Scientist: The target is a DUF4224 domain-containing protein, with this sequence: MGLVLSRVELKELTGCARRASQRQHLDALGIPYRVKADGWPVVLRQAAIEALGGDAANDAHNEEASIDMGFLDS

The starting binder is a nanobody, numbered sequentially along its chain: QWQLVESGGGLVQAGGSLRLSCTASGFYFSSRVMGWYRQTAGNEREWVAFIWPSGVVDYADSVKGRFTISRDNAKNTVYLQMNSLKPEDTAVYYCAAIDSSGGIVRHWGQGTPVTVSS

In silico complex, binder last:
Amino acid sequence: MGLVLSRVELKELTGCARRASQRQHLDALGIPYRVKADGWPVVLRQAAIEALGGDAANDAHNEEASIDMGFLDS
Amino acid sequence: QWQLVESGGGLVQAGGSLRLSCTASGFYFSSRVMGWYRQTAGNEREWVAFIWPSGVVDYADSVKGRFTISRDNAKNTVYLQMNSLKPEDTAVYYCAAIDSSGGIVRHWGQGTPVTVSS
């Protein structure tokens, strides 16, 4: 088991193939990472596992929530 | 809608084995991290094992060497082979599909109860 996520696992986790998109998604997921000189993120396996396996009580949404974006002050 | 159905739970004596199955529908199964979690009464659900789309697996320390997670993408099914069961493994076992496209959301099945008697 590798200490850091592979490029394949990073793509699987973030759904993004490009490094800037991966970084943006890691930020949104709240997963800590470091950035290599070439811009690619480096994520510890344990950090990913803690995010994916963490507090299940935070997954309270079994019902679809409707977001009304039709009101704009324009 | 993401749907997950667990099966294979039951009563087994300590030292025994069970194989849990989880059949998924409503999403592209092959692209998702799948996992097993378990929950005892009065406690939070705890992580047991993950299997990545690539086939890489991760286990909680408490089950390493005893449990094996696997997947069959042709059947949209993930498995948990549980060997050398202990009374401490008694729980309701839940399958989850991980949706990490926004924040992390776990889509749960209804659970399958496992009781390990001493």

Colleague: All structures and binding effects discussed here are computed predictions, and none is an experimental measurement.

Scientist: What happens with G102M+R106Y, in the binder's CDR3?

Colleague: The modelled interaction gets weaker. In the parent sequence, binder Arg106 forms a salt bridge with target Asp59 and hydrogen-bonds to the backbone of target Ala51 and Leu52, while binder Gly102 only grazes target His25 and Leu29. Tyrosine cannot supply that positive charge, but the variant has no reliable pose, and either replacement could be responsible.

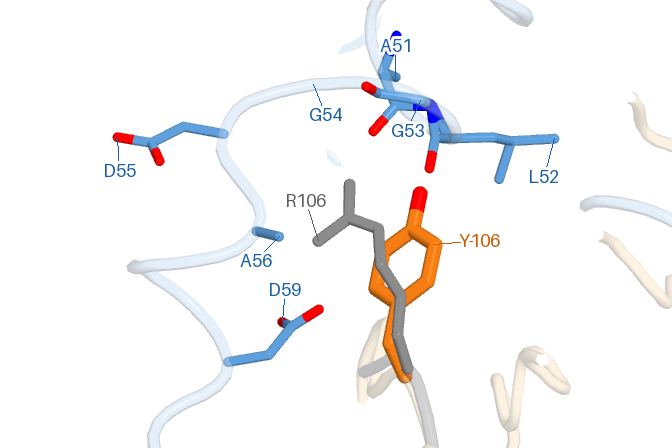
R106Y overlaid on the parent pose, with the old side chain gray, the new one orange and target residues, including Ala51, Leu52 and Asp59, blue. The close-ups each come from a single predicted structure, whose polar contacts are dashed; a bond that most other predictions lack is treated as absent in the text.

Scientist: How does F50H in CDR2 fare?

Colleague: It comes out far behind in the prediction. Binder Phe50 rests against Leu52 and Gly53 on a target helix. Histidine is smaller and more polar, so it probably suits that nonpolar patch poorly, although the variant cannot be placed with confidence.

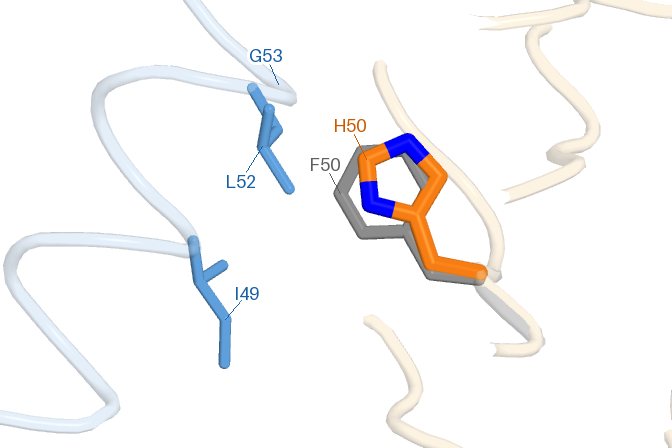
F50H overlaid on the parent pose, beside target Ile49, Leu52 and Gly53.

Scientist: What about S100T in CDR3?

Colleague: The modelled interaction gets stronger, and this variant becomes the parent sequence. Like serine, binder Thr100 hydrogen-bonds to the backbone of target Leu13. It also packs against target Leu29, and its own backbone bonds to target His25. The added methyl group seems to supply nonpolar contact without sacrificing the hydroxyl. Elsewhere, binder Arg106 gains a hydrogen bond to the backbone of target Gly54.

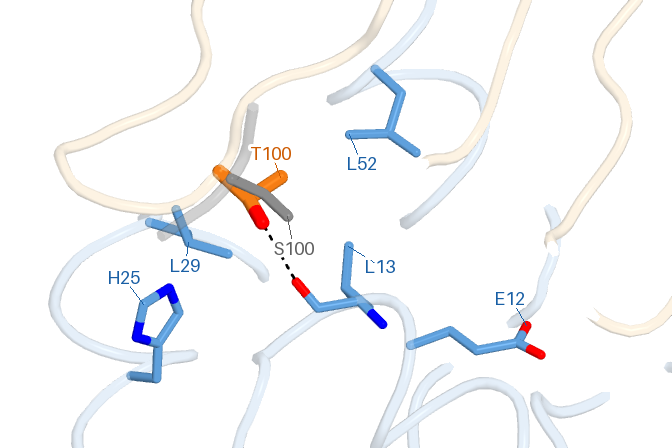
S100T with target Leu13, His25 and Leu29.

Scientist: And V56S, in CDR2?

Colleague: That comes out ahead in the prediction and is carried forward. Binder Val56 lies against target Glu9, offering only hydrocarbon to a charged residue. Ser56 hydrogen-bonds to that glutamate, which is plausibly the better chemical match. Binder Asp58 also picks up packing against target Arg45.

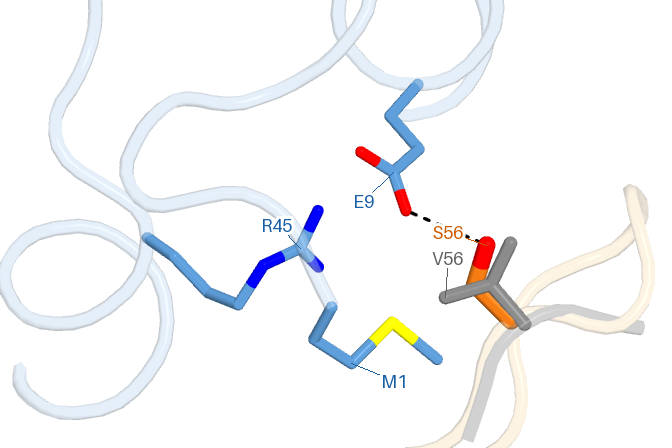
V56S with target Met1, Glu9 and Arg45.

Scientist: What does Y28T+V33I do in CDR1?

Colleague: It strengthens the modelled interaction, so both replacements join the parent sequence. Binder position 28 has no lasting target contact as either residue. Val33 has none either, but the longer Ile33 reaches target Leu13, while binder Ile98 loses its contact with target Leu52. The new hydrophobic packing is a reasonable explanation, though the pair does not separate the contributions.

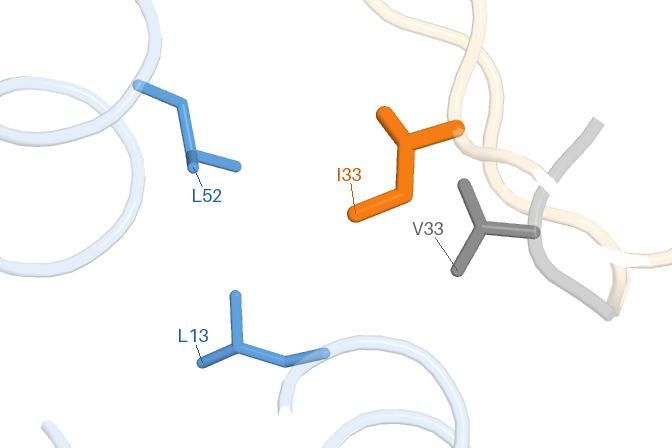
V33I with target Leu13 and Leu52.

Scientist: How does W52F+T100P compare with that parent sequence?

Colleague: The modelled interaction gets much weaker. Binder Trp52, in CDR2, spans target Leu5, Glu9, Glu12 and Leu13, whereas the smaller phenylalanine keeps only the glutamates. Binder Pro100 has neither a hydroxyl nor a backbone NH, and it merely skims the target, without threonine's hydrogen bonds or packing on target Leu29. Both losses may matter.

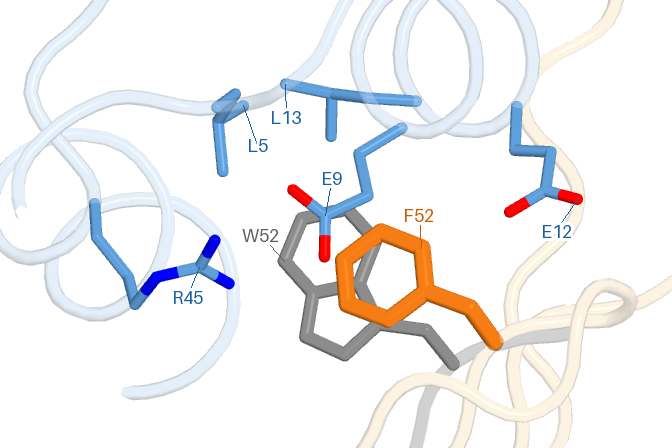
W52F with target Leu5, Glu9, Glu12 and Leu13.

Scientist: What is the result for I33P?

Colleague: This variant falls far behind in the prediction. Binder Ile33 packs against target Leu13, and proline holds no steady contact. Packing also disappears between binder Phe50 and target Gly53, and between binder Arg106 and target Ala57. Proline's constrained backbone may therefore disturb the binding surface beyond its own position.

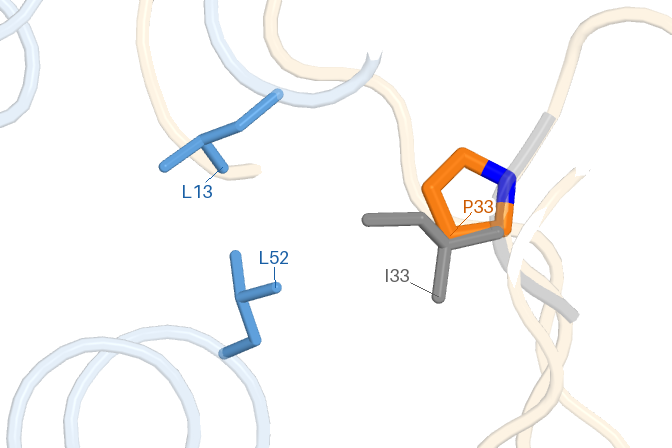
I33P with target Leu13 and Leu52.

Scientist: And T100H+G103M, both in CDR3?

Colleague: Together they weaken the modelled interaction. Binder His100 still bonds to the backbone of target Leu13 and now packs against that residue, but it lacks threonine's contacts with target His25 and Leu29. Binder Gly103 only brushes target Leu29, and Met103 finds no stable partner. A new contact between binder Trp52 and target Leu52 apparently does not compensate.

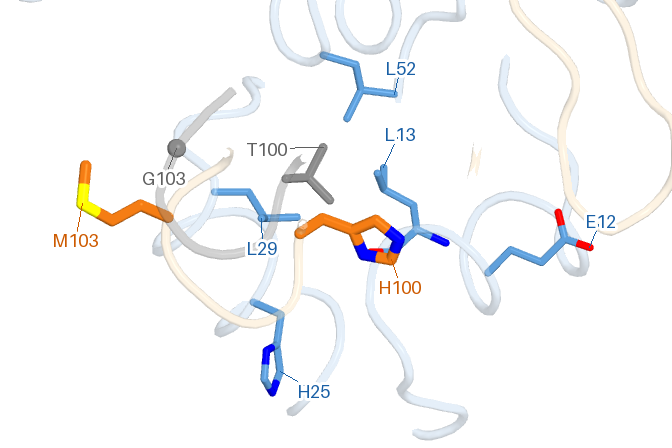
T100H+G103M with target Leu13, His25, Leu29 and Leu52.

Scientist: What does T100H do alone?

Colleague: It also comes out behind the parent sequence in the prediction, so histidine is unfavorable even without the methionine. Here binder His100 leans on target Leu13 and hydrogen-bonds to the backbone of target Glu12. The contacts with target His25 and Leu29 are again missing, suggesting that compact threonine fits between these helical residues better than a ring does.

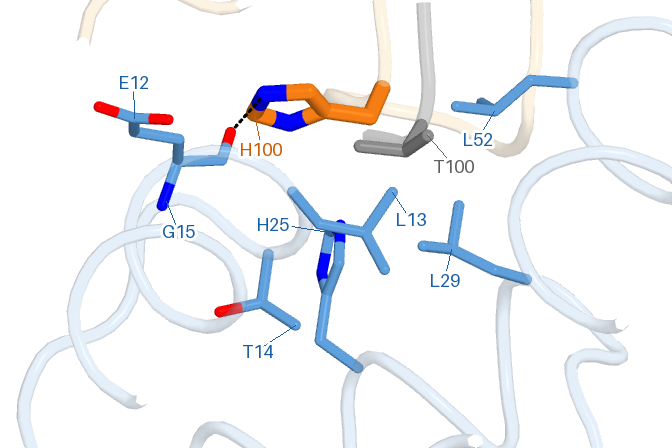
T100H with target Glu12, Leu13, His25 and Leu29.

Scientist: Where does D58S+H107F land?

Colleague: Far behind in the prediction. In CDR2, binder Ser58 keeps aspartate's contact with target Ile49 but loses the salt bridge and packing with target Arg45. In CDR3, Phe107 retains histidine's contact with target Ala60 and adds target Ile67 and Met69. Binder Trp2 and Phe27 gain contacts too, while binder Ile104 and Val105 let go of target Leu29 and Ala60, respectively. The lost charge pair probably contributes, but the CDR3 changes may as well.

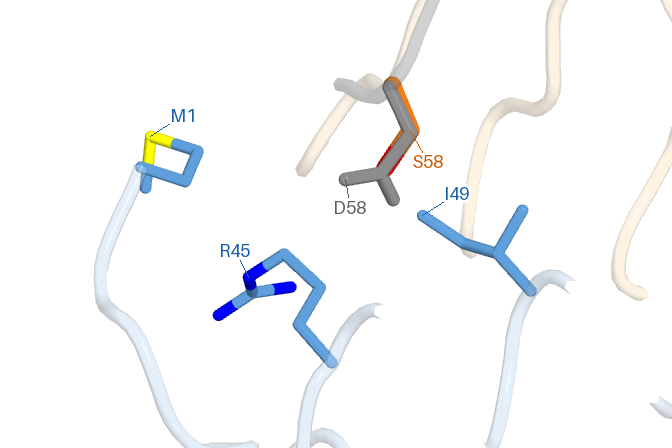
D58S with target Met1, Arg45 and Ile49.

Scientist: What about I104L in CDR3?

Colleague: The modelled interaction is essentially unchanged, and the parent sequence keeps isoleucine. Binder Ile104 touches target Leu29, Ile31, Ala51, Leu52 and Ala57, and shares a backbone hydrogen bond with target Asn58. Leucine retains only the packing with Leu52. Both side chains are hydrophobic and similar in size, but the contacts do not explain why so little changes.

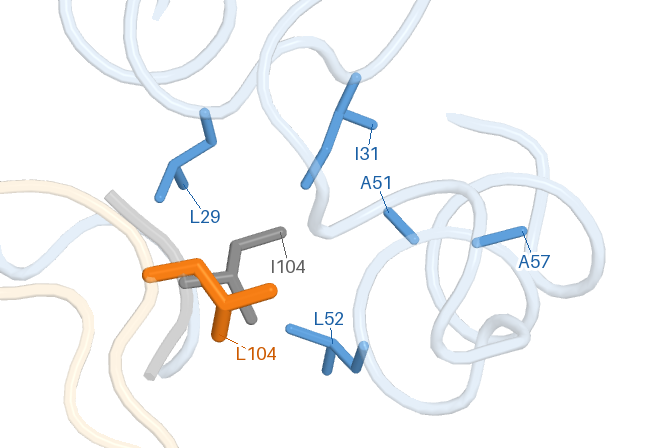
I104L with target Leu29, Ile31, Ala51, Leu52 and Ala57.

Scientist: And V57I in CDR2?

Colleague: It comes out about level in the prediction and is not kept. Either binder residue makes only glancing contact with target Met1, so the extra carbon seems to have little to act on.

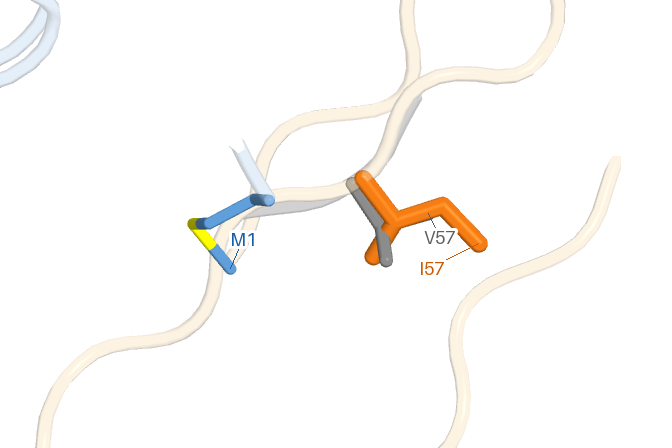
V57I with target Met1.

Scientist: What follows from W52D+S56Y?

Colleague: A much weaker modelled interaction, with no dependable pose. Aspartate removes the broad ring of binder Trp52 and would put negative charge near target Glu9 and Glu12. Tyrosine puts a bulky ring where binder Ser56 hydrogen-bonds to target Glu9. Lost packing, repulsion and crowding are all plausible, and this pair cannot distinguish them.

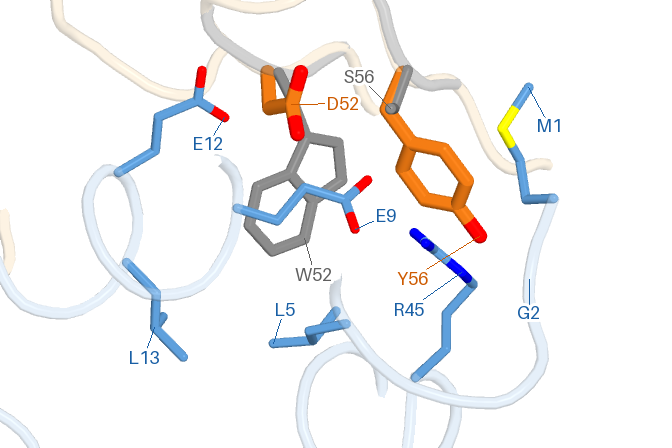
W52D+S56Y overlaid on the parent pose, near target Leu5, Glu9, Glu12 and Leu13.

Scientist: How does G103S do?

Colleague: It roughly ties with the parent sequence in the prediction, so glycine stays. Binder Ser103 trades a faint touch on target Leu29 for a hydrogen bond to Asn58 in a target loop, and binder Ser56 gains contact with target Met1. The new bond may do little more than replace bonds to water.

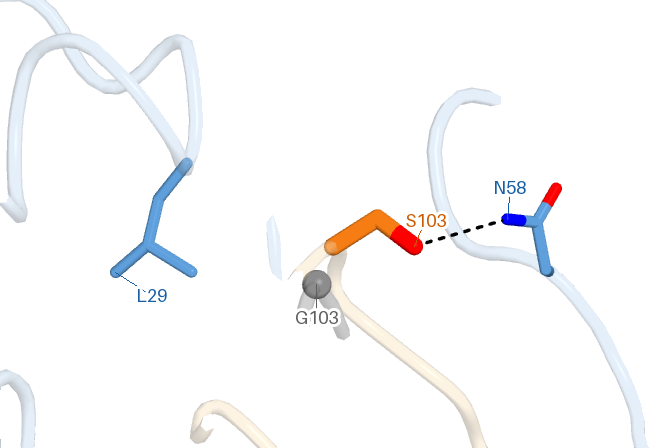
G103S with target Leu29 and Asn58.

Scientist: What happens with F50Q+I104Y?

Colleague: The modelled interaction becomes far weaker. Binder Phe50 and Ile104 both pack against target Leu52 and its neighbors. Glutamine puts a polar group in place of the first, and tyrosine may be too large for the space around the second. With the variant's placement uncertain, neither replacement can be singled out.

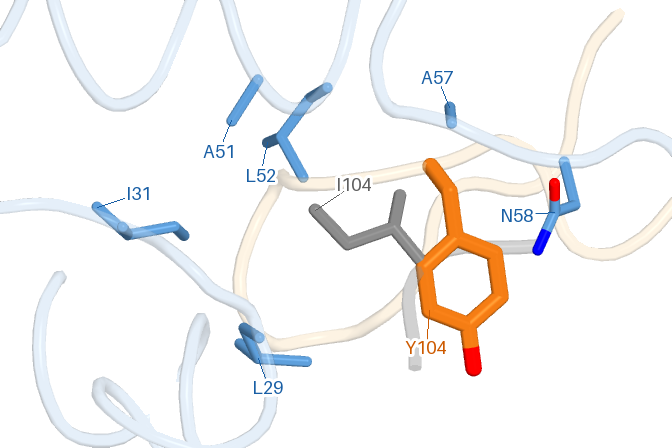
I104Y overlaid on the parent pose, near target Leu29, Ile31, Ala51 and Leu52.

Scientist: What is the effect of D58M?

Colleague: It comes out behind in the prediction. Binder Met58 packs against target Arg45 and Ile49, as aspartate does, but cannot form the salt bridge with Arg45. Because the packing partners stay the same, the negative charge looks like the useful feature.

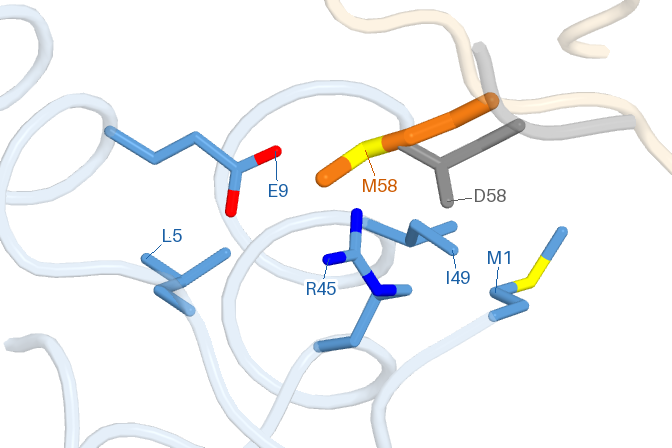
D58M with target Arg45 and Ile49.

Scientist: And D58F at the same position?

Colleague: Again the modelled interaction weakens. Binder Phe58 touches target Leu5 as well as Arg45 and Ile49, but has no salt bridge. Nearby, binder Ile33 gains target Leu52, binder Phe50 shifts from target Gly53 to Ile49, and binder Trp52 loses target Leu5 while bonding to the backbone of Glu9. The added nonpolar contact does not appear to make up for the charge pair.

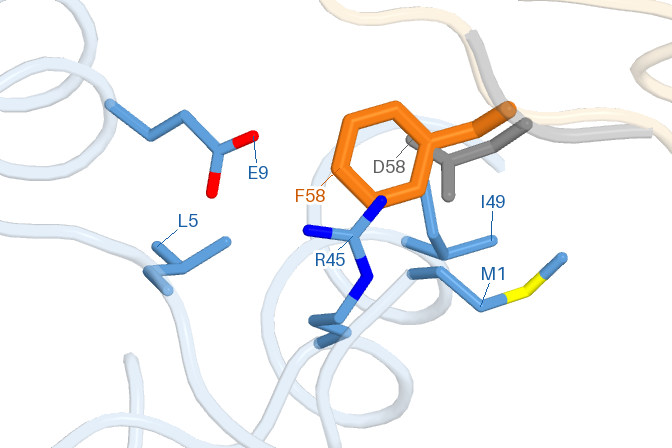
D58F with target Leu5, Glu9, Arg45 and Ile49.

Scientist: How does W52K fare?

Colleague: It ends up far behind in the prediction, and its pose is unresolved. Lysine could in principle pair with target Glu9 or Glu12, but binder Trp52 covers those residues along with target Leu5 and Leu13. That broad packing surface seems more valuable than a complementary charge, which also fits the paired variants carrying phenylalanine or aspartate here.

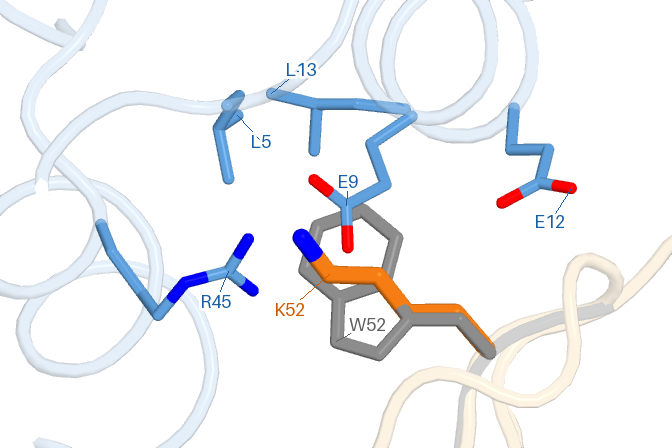
W52K overlaid on the parent pose, near target Leu5, Glu9, Glu12 and Leu13.

Scientist: Which design ranks best overall?

Colleague: The one carrying Y28T+V33I+V56S+S100T, which comes out far ahead of the starting binder in the prediction and has a confidently modelled interface. Its sequence is: QWQLVESGGGLVQAGGSLRLSCTASGFTFSSRIMGWYRQTAGNEREWVAFIWPSGSVDYADSVKGRFTISRDNAKNTVYLQMNSLKPEDTAVYYCAAIDTSGGIVRHWGQGTPVTVSS

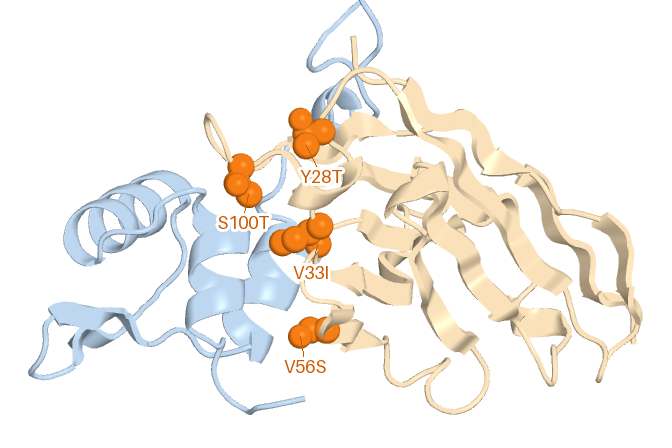
The whole final complex, with the target pale blue, the binder pale orange and the side chains that differ from the start as orange spheres.

Scientist: So what does this target want from a binder?

Colleague: The predictions favor hydrophobic packing on its helices, with well-matched polar partners alongside. In the binder, that means tryptophan at 52 across target Leu5, Glu9, Glu12 and Leu13, and phenylalanine at 50 against target Leu52 and Gly53. Isoleucine at binder position 33 reaches target Leu13, though its advantage over valine appears only together with Y28T. Position 104 accepts isoleucine or leucine against target Leu52.

For the polar contacts, the predictions favor aspartate at binder position 58 opposite target Arg45, serine at 56 for target Glu9, and threonine at 100 linking target Leu13, His25 and Leu29. Keeping binder Arg106 opposite target Asp59 also looks sensible, although that evidence comes from a paired replacement.

They disfavor histidine at binder positions 50 and 100, proline at 33, lysine at 52, and trading the charge at 58 for hydrophobic bulk. Small changes at the fringe, at 57 or 103, make little predicted difference. Added contacts alone are a poor guide: the favored designs keep the aromatic packing and salt bridges, and refine the fit around them with modest changes in side-chain size and polarity.